Designing a minibinder against oxidation resistance protein 1

The target was oxidation resistance protein 1 from Chlamydomonadales, possibly a single domain of it.

Target sequence: MRFVGEPSVILNDLQMRALASAVPPLERMKDWVLSYSTAKHGISLQTLYRRAVGGMPTILLVRDFGGFVFGCFTPDSWRVAPRYYGSGETFVFQLEPHRVAYPWRSMSKTKNDLFQYGTPECLAVGGVGHFAIWLDAELLSGSSGICGTFGSPCLANGEEFRVQHLEVWQTTQ

Its site combined strand residues, including Y117, C122 and W134, with loops carrying R83, Y84, K111 and the stretch from G127 to F131. A 75-residue minibinder faced this surface mainly with its second helix.

Starting binder: MSEISKKIKELGESAKKSAEKKSDRHFLKANIMNIVGEQKELVKKNPELKERAKKDFEAAKKILKIVEEAEKKAQ

Predicted structure:
């Protein structure tokens, strides 16, 4: 798996290798390009949606000011929609301090197929008990907690976190 | 009680206890809007269910009002 054109400001080599091992094999074989970075394109959810339109699958990466690195793989492009969307290939992960992927808990007795959520005011992943990842419209703060969609813990340095860097990557194909 | 009515009741109890944080308000809205959307699609395909779903829609409106009032207080 190659991030091409420019380096990530979030991932080091260890984190990149861990991410590559979690990505589906066919997508791992592809080149990935940066569609959005808060370091380059401004700090705006509206800009994220505009730059990421139609791009799929995606990897969304966050580094918080506590040094935690986490994110999600999404089979669908990010968009504004009235309800949850996406599919069961969606997963969340942590890359720092631990390197762990949390796939959809498809065998849950309770309906938990709540994957991607996007409005003009927020972007989120997961929907049972807590968002696995929630980001506000300014992409400056977010929330993470125990999420029944993925069986994931809080992925960030705390349940409420401040965003240091955010990136969205998508395949060239 | 239907599964949809149970989910709405649970979200209502959550809204009474925890609507102070911005992310919690968005979580409640996201879940309510998902339930409402699924119910609208069901009624669209099965018009005979419209009267049965009316109570659930009204309960969902009440929860959204609680979230909106909490949002105003936080501003």
């Amino acid at each position: 798996m190659r991030f091409v054109g420019e380096p990530s400001v979030i991932l080091n080599d260890l984190q990149m290798r861990a991410l590559a091992s979690a990505v589906p094999p066919l997508e791992r074989m592809k080149d990935w390009v940066l569609s959005y970075s808060t370091a380059k394109h401004g700090i705006s959810l509206q800009t994220l949606y505009r730059r990421a339109v139609g791009g799929m699958p995606t990897i969304l990466l966050v580094r918080d000011f506590g040094g935690f690195v986490f994110g999600c793989f999404t089979p669908d492009s990010w968009r504004v929609a009235p309800r949850y969307y996406g599919s069961g290939e969606t997963f969340v992960f942590q890359l720092e301090p631990h390197r762990v992927a949390y796939p959809w808990r498809s065998m849950s007795k309770t309906k938990n197929d709540l994957f991607q959520y996007g409005t003009p005011e927020c972007l989120a992943v997961g929907g049972v008990g807590h968002f696995a990842i929630w980001l506000d419209a300014e992409l400056l703060s977010g929330s993470s907690g125990i999420c029944g969609t993925f069986g994931s813990p809080c992925l960030a340095n705390g349940e409420e976190f401040r965003v240091q860097h955010l990136e969205v990557w998508q395949t060239t194909q | 009680m239907s599964e949809i009515s149970k989910k709405i009741k649970e979200l209502g109890e959550s809204a009474k206890k925890s609507a102070e944080k911005k992310s919690d308000r968005h979580f409640l809205k996201a879940n309510i809007m998902n339930i409402v959307g699924e119910q609208k699609e069901l009624v669209k395909k099965n018009p005979e269910l419209k009267e049965r779903a009316k109570k659930d829609f009204e309960a969902a409106k009440k929860i959204l009002k609680i979230v909106e009032e909490a949002e105003k207080k936080a501003q």

All structures and binding changes here were computed predictions, and none was measured. Substitutions were always made in the binder, and each design was compared with the template, the best design so far.

Design 1. A to H at position 30, with E to Q at position 38, gave a far poorer predicted binder. Binder A30 had nestled against target Y84, Y117 and F131, while E38 paired with target K111. The variant could not be placed reliably, perhaps because of crowding, the lost charge, or both.

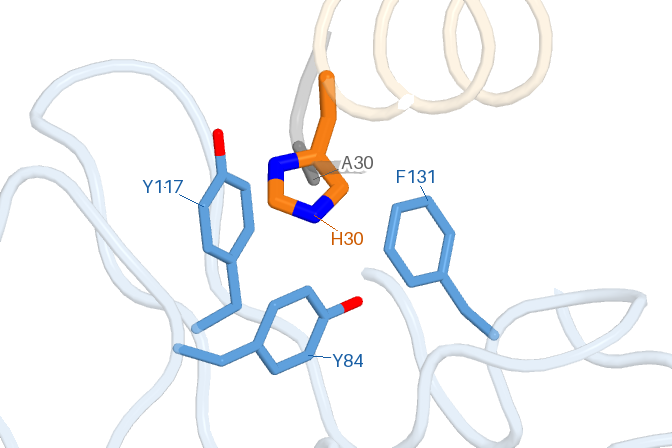
A to H at position 30 beside target Y84, Y117 and F131, with the old side chain gray, the new one orange and target residues blue. The close-ups each come from a single predicted structure, whose polar contacts are dashed; only those that persist from model to model count as bonds in the text.

Design 2. With S to E at position 23 and F to S at position 27, the modelled interaction became much weaker. Binder S23 had touched target W134, and F27 had lain along the target's G127–F131 loop. No dependable binding mode emerged. Serine probably could not replace the ring's broad surface, though the added charge may also have mattered.

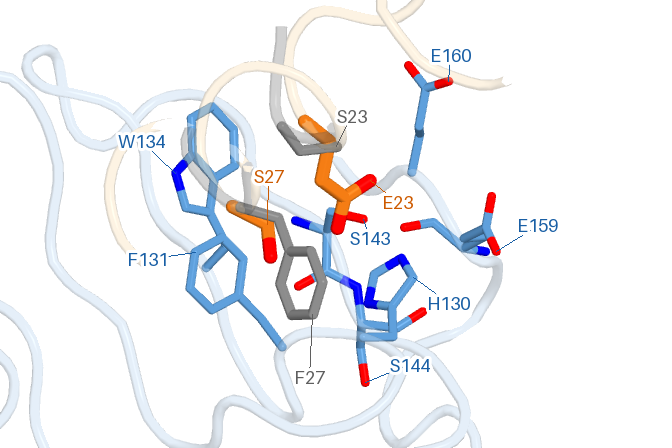
Substitutions at positions 23 (S to E) and 27 (F to S), overlaid on the earlier pose near target H130, F131 and W134.

Design 3. K to I at position 22 and F to V at position 27 brought a large predicted loss. Isoleucine gave up the lysine's contact with target W134, and valine reached only H130 and F131 of the target loop. Binder K21 also lost its salt bridge to target E160. Hydrophobic character alone seemed insufficient.

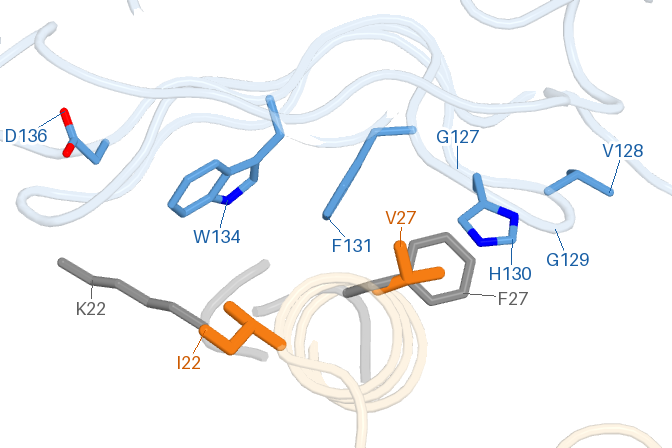
K to I at position 22 and F to V at position 27, with target W134 and the G127–F131 loop.

Design 4. Combining F to I at position 27, N to S at position 31 and E to R at position 38 ranked far lower. Isoleucine covered less of the target loop, and serine lost the asparagine's hydrogen bond to the target G127 backbone. Arginine paired with target D113 but brought positive charge close to target K111. Any of these could have contributed.

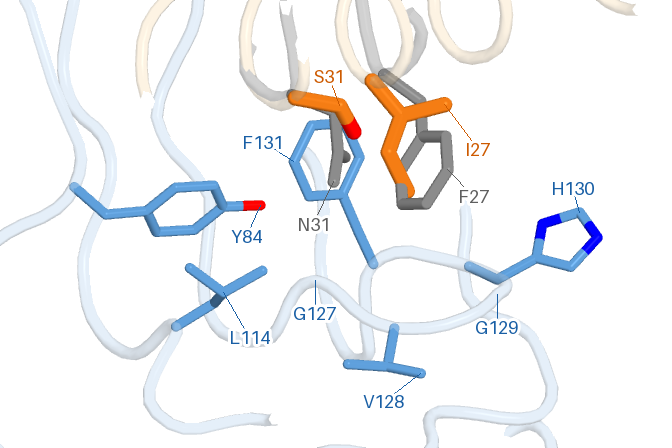
F to I at position 27 and N to S at position 31, near target G127–F131.

Design 5. S to A at position 23, F to Q at position 27 and G to F at position 37 weakened the modelled interaction. Alanine still touched target W134, the new ring rested on target R83, and glutamine hydrogen-bonded to the backbone of target G129 and F131. These contacts apparently did not offset the losses, which included binder N31's bond to target G127.

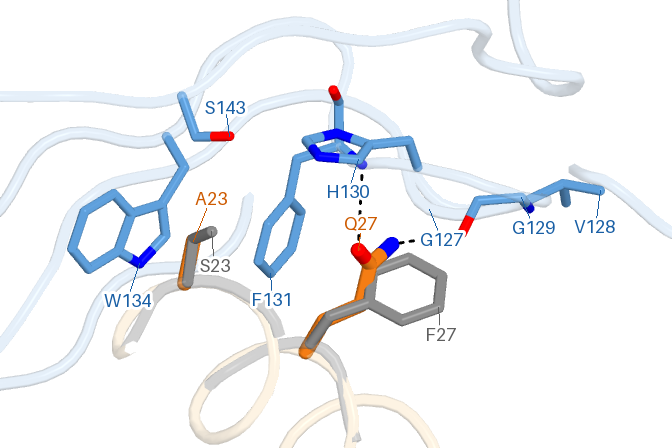
S to A at position 23 and F to Q at position 27, with target W134 and G127–F131.

Design 6. M to A at position 33, together with N to D at position 34, made a better predicted binder. Position 33 only grazed target P82 and R83, before and after. Aspartate kept the asparagine's contact with target Y84 and added salt bridges to target R83 and K111, a backbone hydrogen bond with R83, and packing against target L114. An acid plausibly suited this basic patch. Both substitutions entered the template.

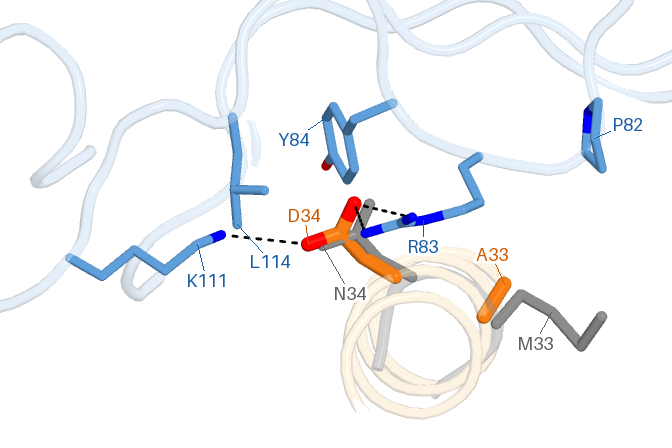
M to A at position 33 and N to D at position 34, near target R83, Y84, K111 and L114.

Design 7. A to Y at both positions 30 and 33 caused a large predicted loss. The first alanine had sat against the target's aromatic residues, the second near target P82 and R83. No convincing complex formed in the model, suggesting that at least one tyrosine lacked room.

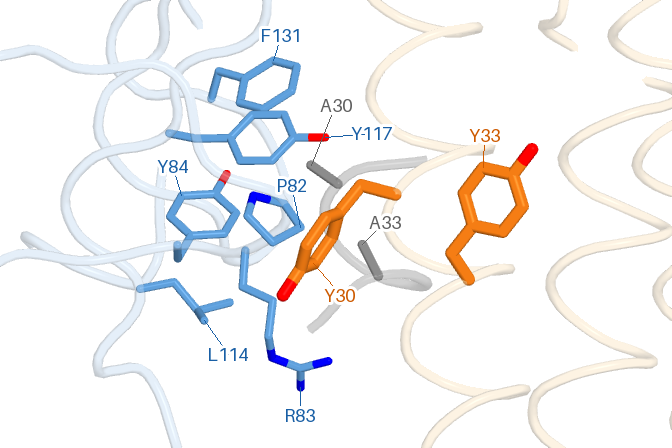
A to Y at positions 30 and 33, beside target P82, R83, Y84, Y117 and F131.

Design 8. K to Y at position 21 with A to W at position 30 ranked much lower. The binder's placement became uncertain. Tyrosine could not reproduce the lysine's salt bridge to target E160, and tryptophan was probably too bulky for the space among target Y84, Y117 and F131.

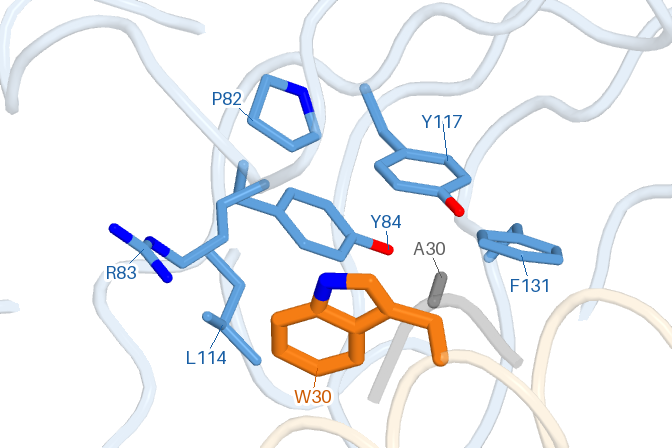
A to W at position 30, with target Y84, Y117 and F131.

Design 9. After F to D at position 27, A to E at position 30 and N to H at position 31, the modelled interaction was far weaker. No reliable arrangement was found. Acids replaced side chains that had packed on the target loop and aromatic cluster, where burying charge was likely costly, and the asparagine that bonded to target G127 was gone.

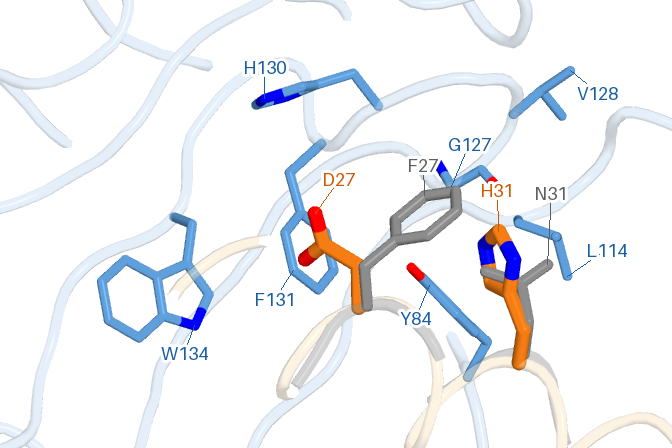
F to D at position 27 and N to H at position 31, superimposed on the earlier pose near target G127, H130 and F131.

Design 10. F to Q at position 27 and E to G at position 38 produced a much poorer predicted binder. Glutamine hydrogen-bonded to the target loop's backbone, but binder N31 again lost its bond to target G127, and binder D34 left target Y84. The glutamate had made little contact in this template, so glycine may have mattered more by loosening the helix.

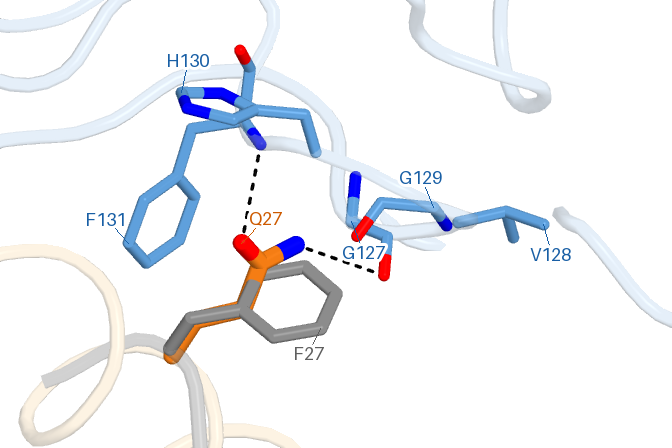
F to Q at position 27, along target G127–F131.

Design 11. H to D at position 26, paired with F to M at position 27, led to a large predicted loss. Binder H26 had rested against target E121, C122, F131 and W134. The model could not settle on a complex. Removing both rings probably cost packing, and target E121 may have repelled the aspartate.

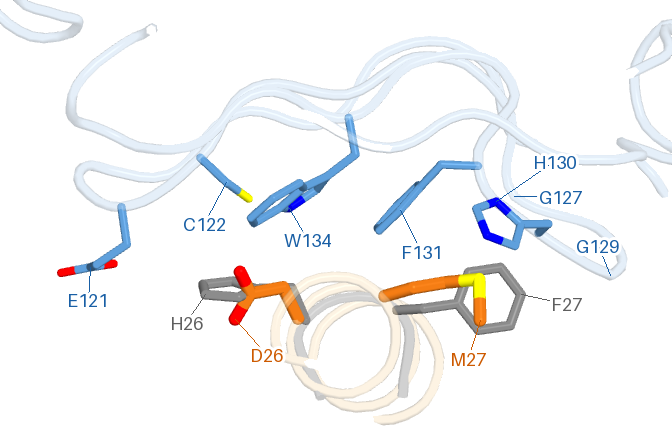
H to D at position 26 and F to M at position 27, laid over the earlier pose beside target E121, F131 and W134.

Design 12. H to P at position 26 and F to L at position 27 ranked lower. Leucine reached the same target loop residues as phenylalanine, but proline, which can distort a helix, lost target E121 and C122. Binder K22 and S23 came away from target W134, and binder D34 lost its salt bridge to target K111.

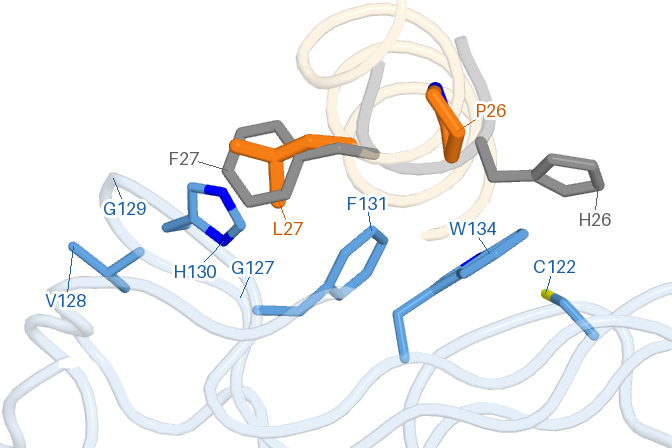
H to P at position 26 and F to L at position 27, near target C122, W134 and G127–F131.

Design 13. H to Y at position 26, again with F to L at position 27, also weakened the modelled interaction. Tyrosine kept the histidine's partners, while leucine missed target G129. Binder S23 again lost target W134, and D34 its bridge to target K111. The shared leucine may have shifted the helix, although it was never tested alone.

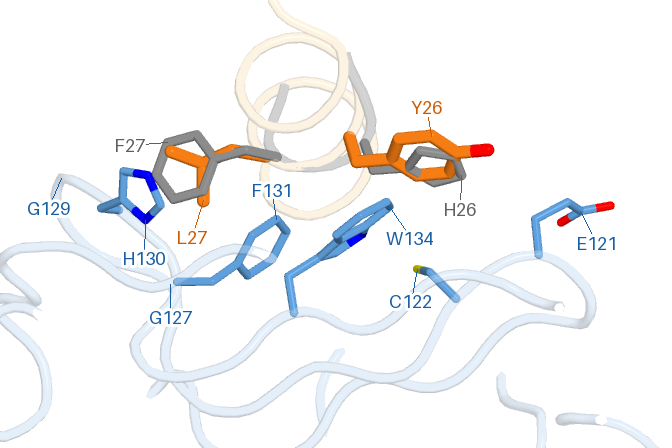
H to Y at position 26 and F to L at position 27, with target E121, C122, H130, F131 and W134.

Design 14. H to M at position 26 and D to N at position 34 gave a poorer predicted binder. Methionine retained only target C122 and W134. Asparagine kept target Y84 but lost the salt bridges to target R83 and K111. Binder K22 gained a bridge to target D136, apparently too little to compensate.

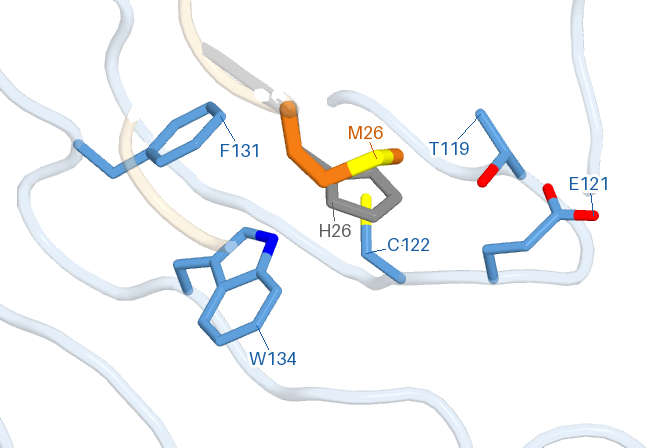
H to M at position 26, beside target E121, C122, F131 and W134.

Design 15. With K to R at position 29, I to A at position 35 and E to D at position 38, the modelled interaction grew stronger. Position 29 still only brushed target Y117, and position 35 made no lasting contact. Where glutamate had hardly reached target R83 and K111, the shorter aspartate formed salt bridges with both. Better charge placement was a likely explanation, though not isolated. All three substitutions joined the template.

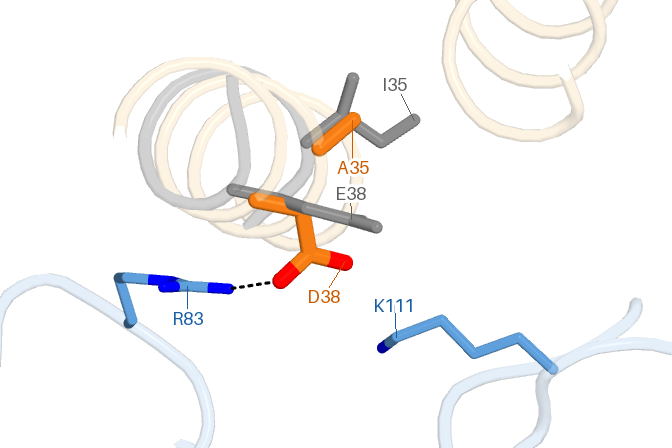
I to A at position 35 and E to D at position 38, with target R83 and K111.

Design 16. K to G at position 21, K to R at position 22 and D to H at position 34 resulted in a predicted loss. Arginine kept target W134 and added a salt bridge to target D136 and a hydrogen bond to target S141. However, glycine surrendered the bridge to target E160, and histidine, though hydrogen-bonded to target R83, lacked the aspartate's salt bridges. The lost charge pairs may have outweighed the additions.

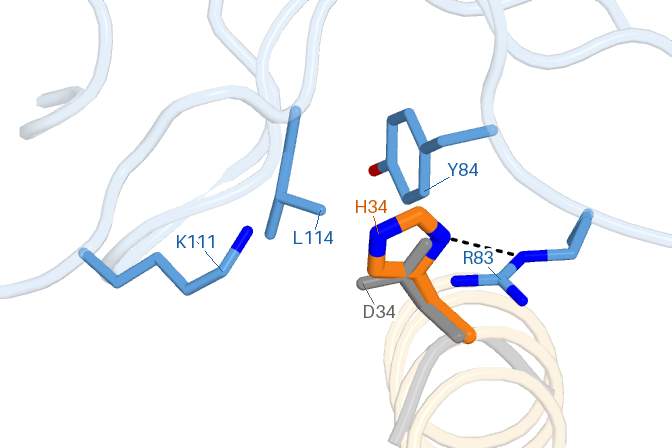
D to H at position 34, among target R83, Y84, K111 and L114.

Design 17. K to L at position 7, A to M at position 30 and G to P at position 37 ranked lower. Positions 7 and 37 had little target contact either way. Methionine kept target Y117 and F131 but traded Y84 for C122. Binder H26 lost target F131, and D38 its bridge to target K111, suggesting that the larger side chain or the proline had disturbed the helix.

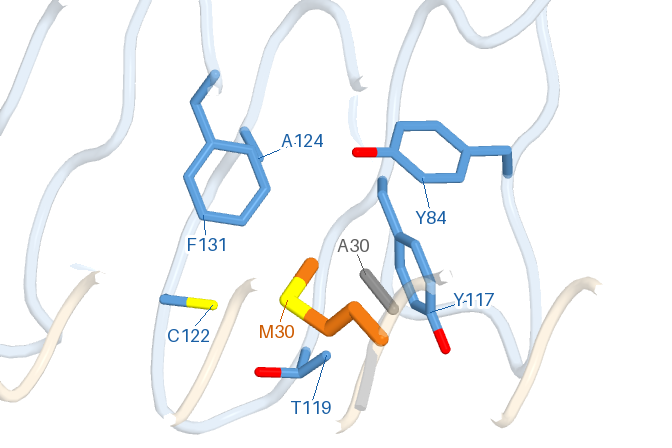
A to M at position 30, near target Y84, Y117, C122 and F131.

The best design overall was design 15, a far better predicted binder than the start. It carried R29, A33, D34, A35 and D38, and its interface was modelled with confidence.

Final binder: MSEISKKIKELGESAKKSAEKKSDRHFLRANIADAVGDQKELVKKNPELKERAKKDFEAAKKILKIVEEAEKKAQ

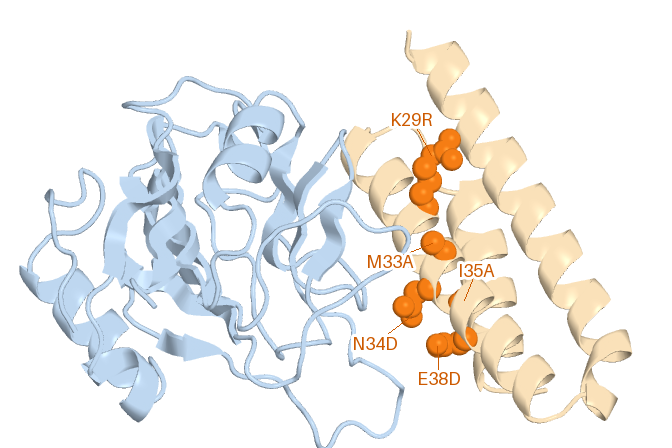
The final complex, target pale blue and binder pale orange, with side chains that differ from the start shown as orange spheres.

What did this target want? Substitutions always came in groups, so individual preferences remained inferences. The predictions favored a helix with histidine at position 26 against target C122, F131 and W134, phenylalanine at 27 along the G127–F131 loop, a small alanine at 30 against the aromatic cluster, and asparagine at 31 for the target G127 backbone. At one end, binder K21 paired with target E160, while K22 and S23 lay against target W134. At the other, aspartates at positions 34 and 38 met target R83 and K111. The predictions argued against replacing the rings at 26 and 27, adding bulk at 30, putting acids in that central patch, introducing proline into the helix, or removing the negative charge at 34 and 38.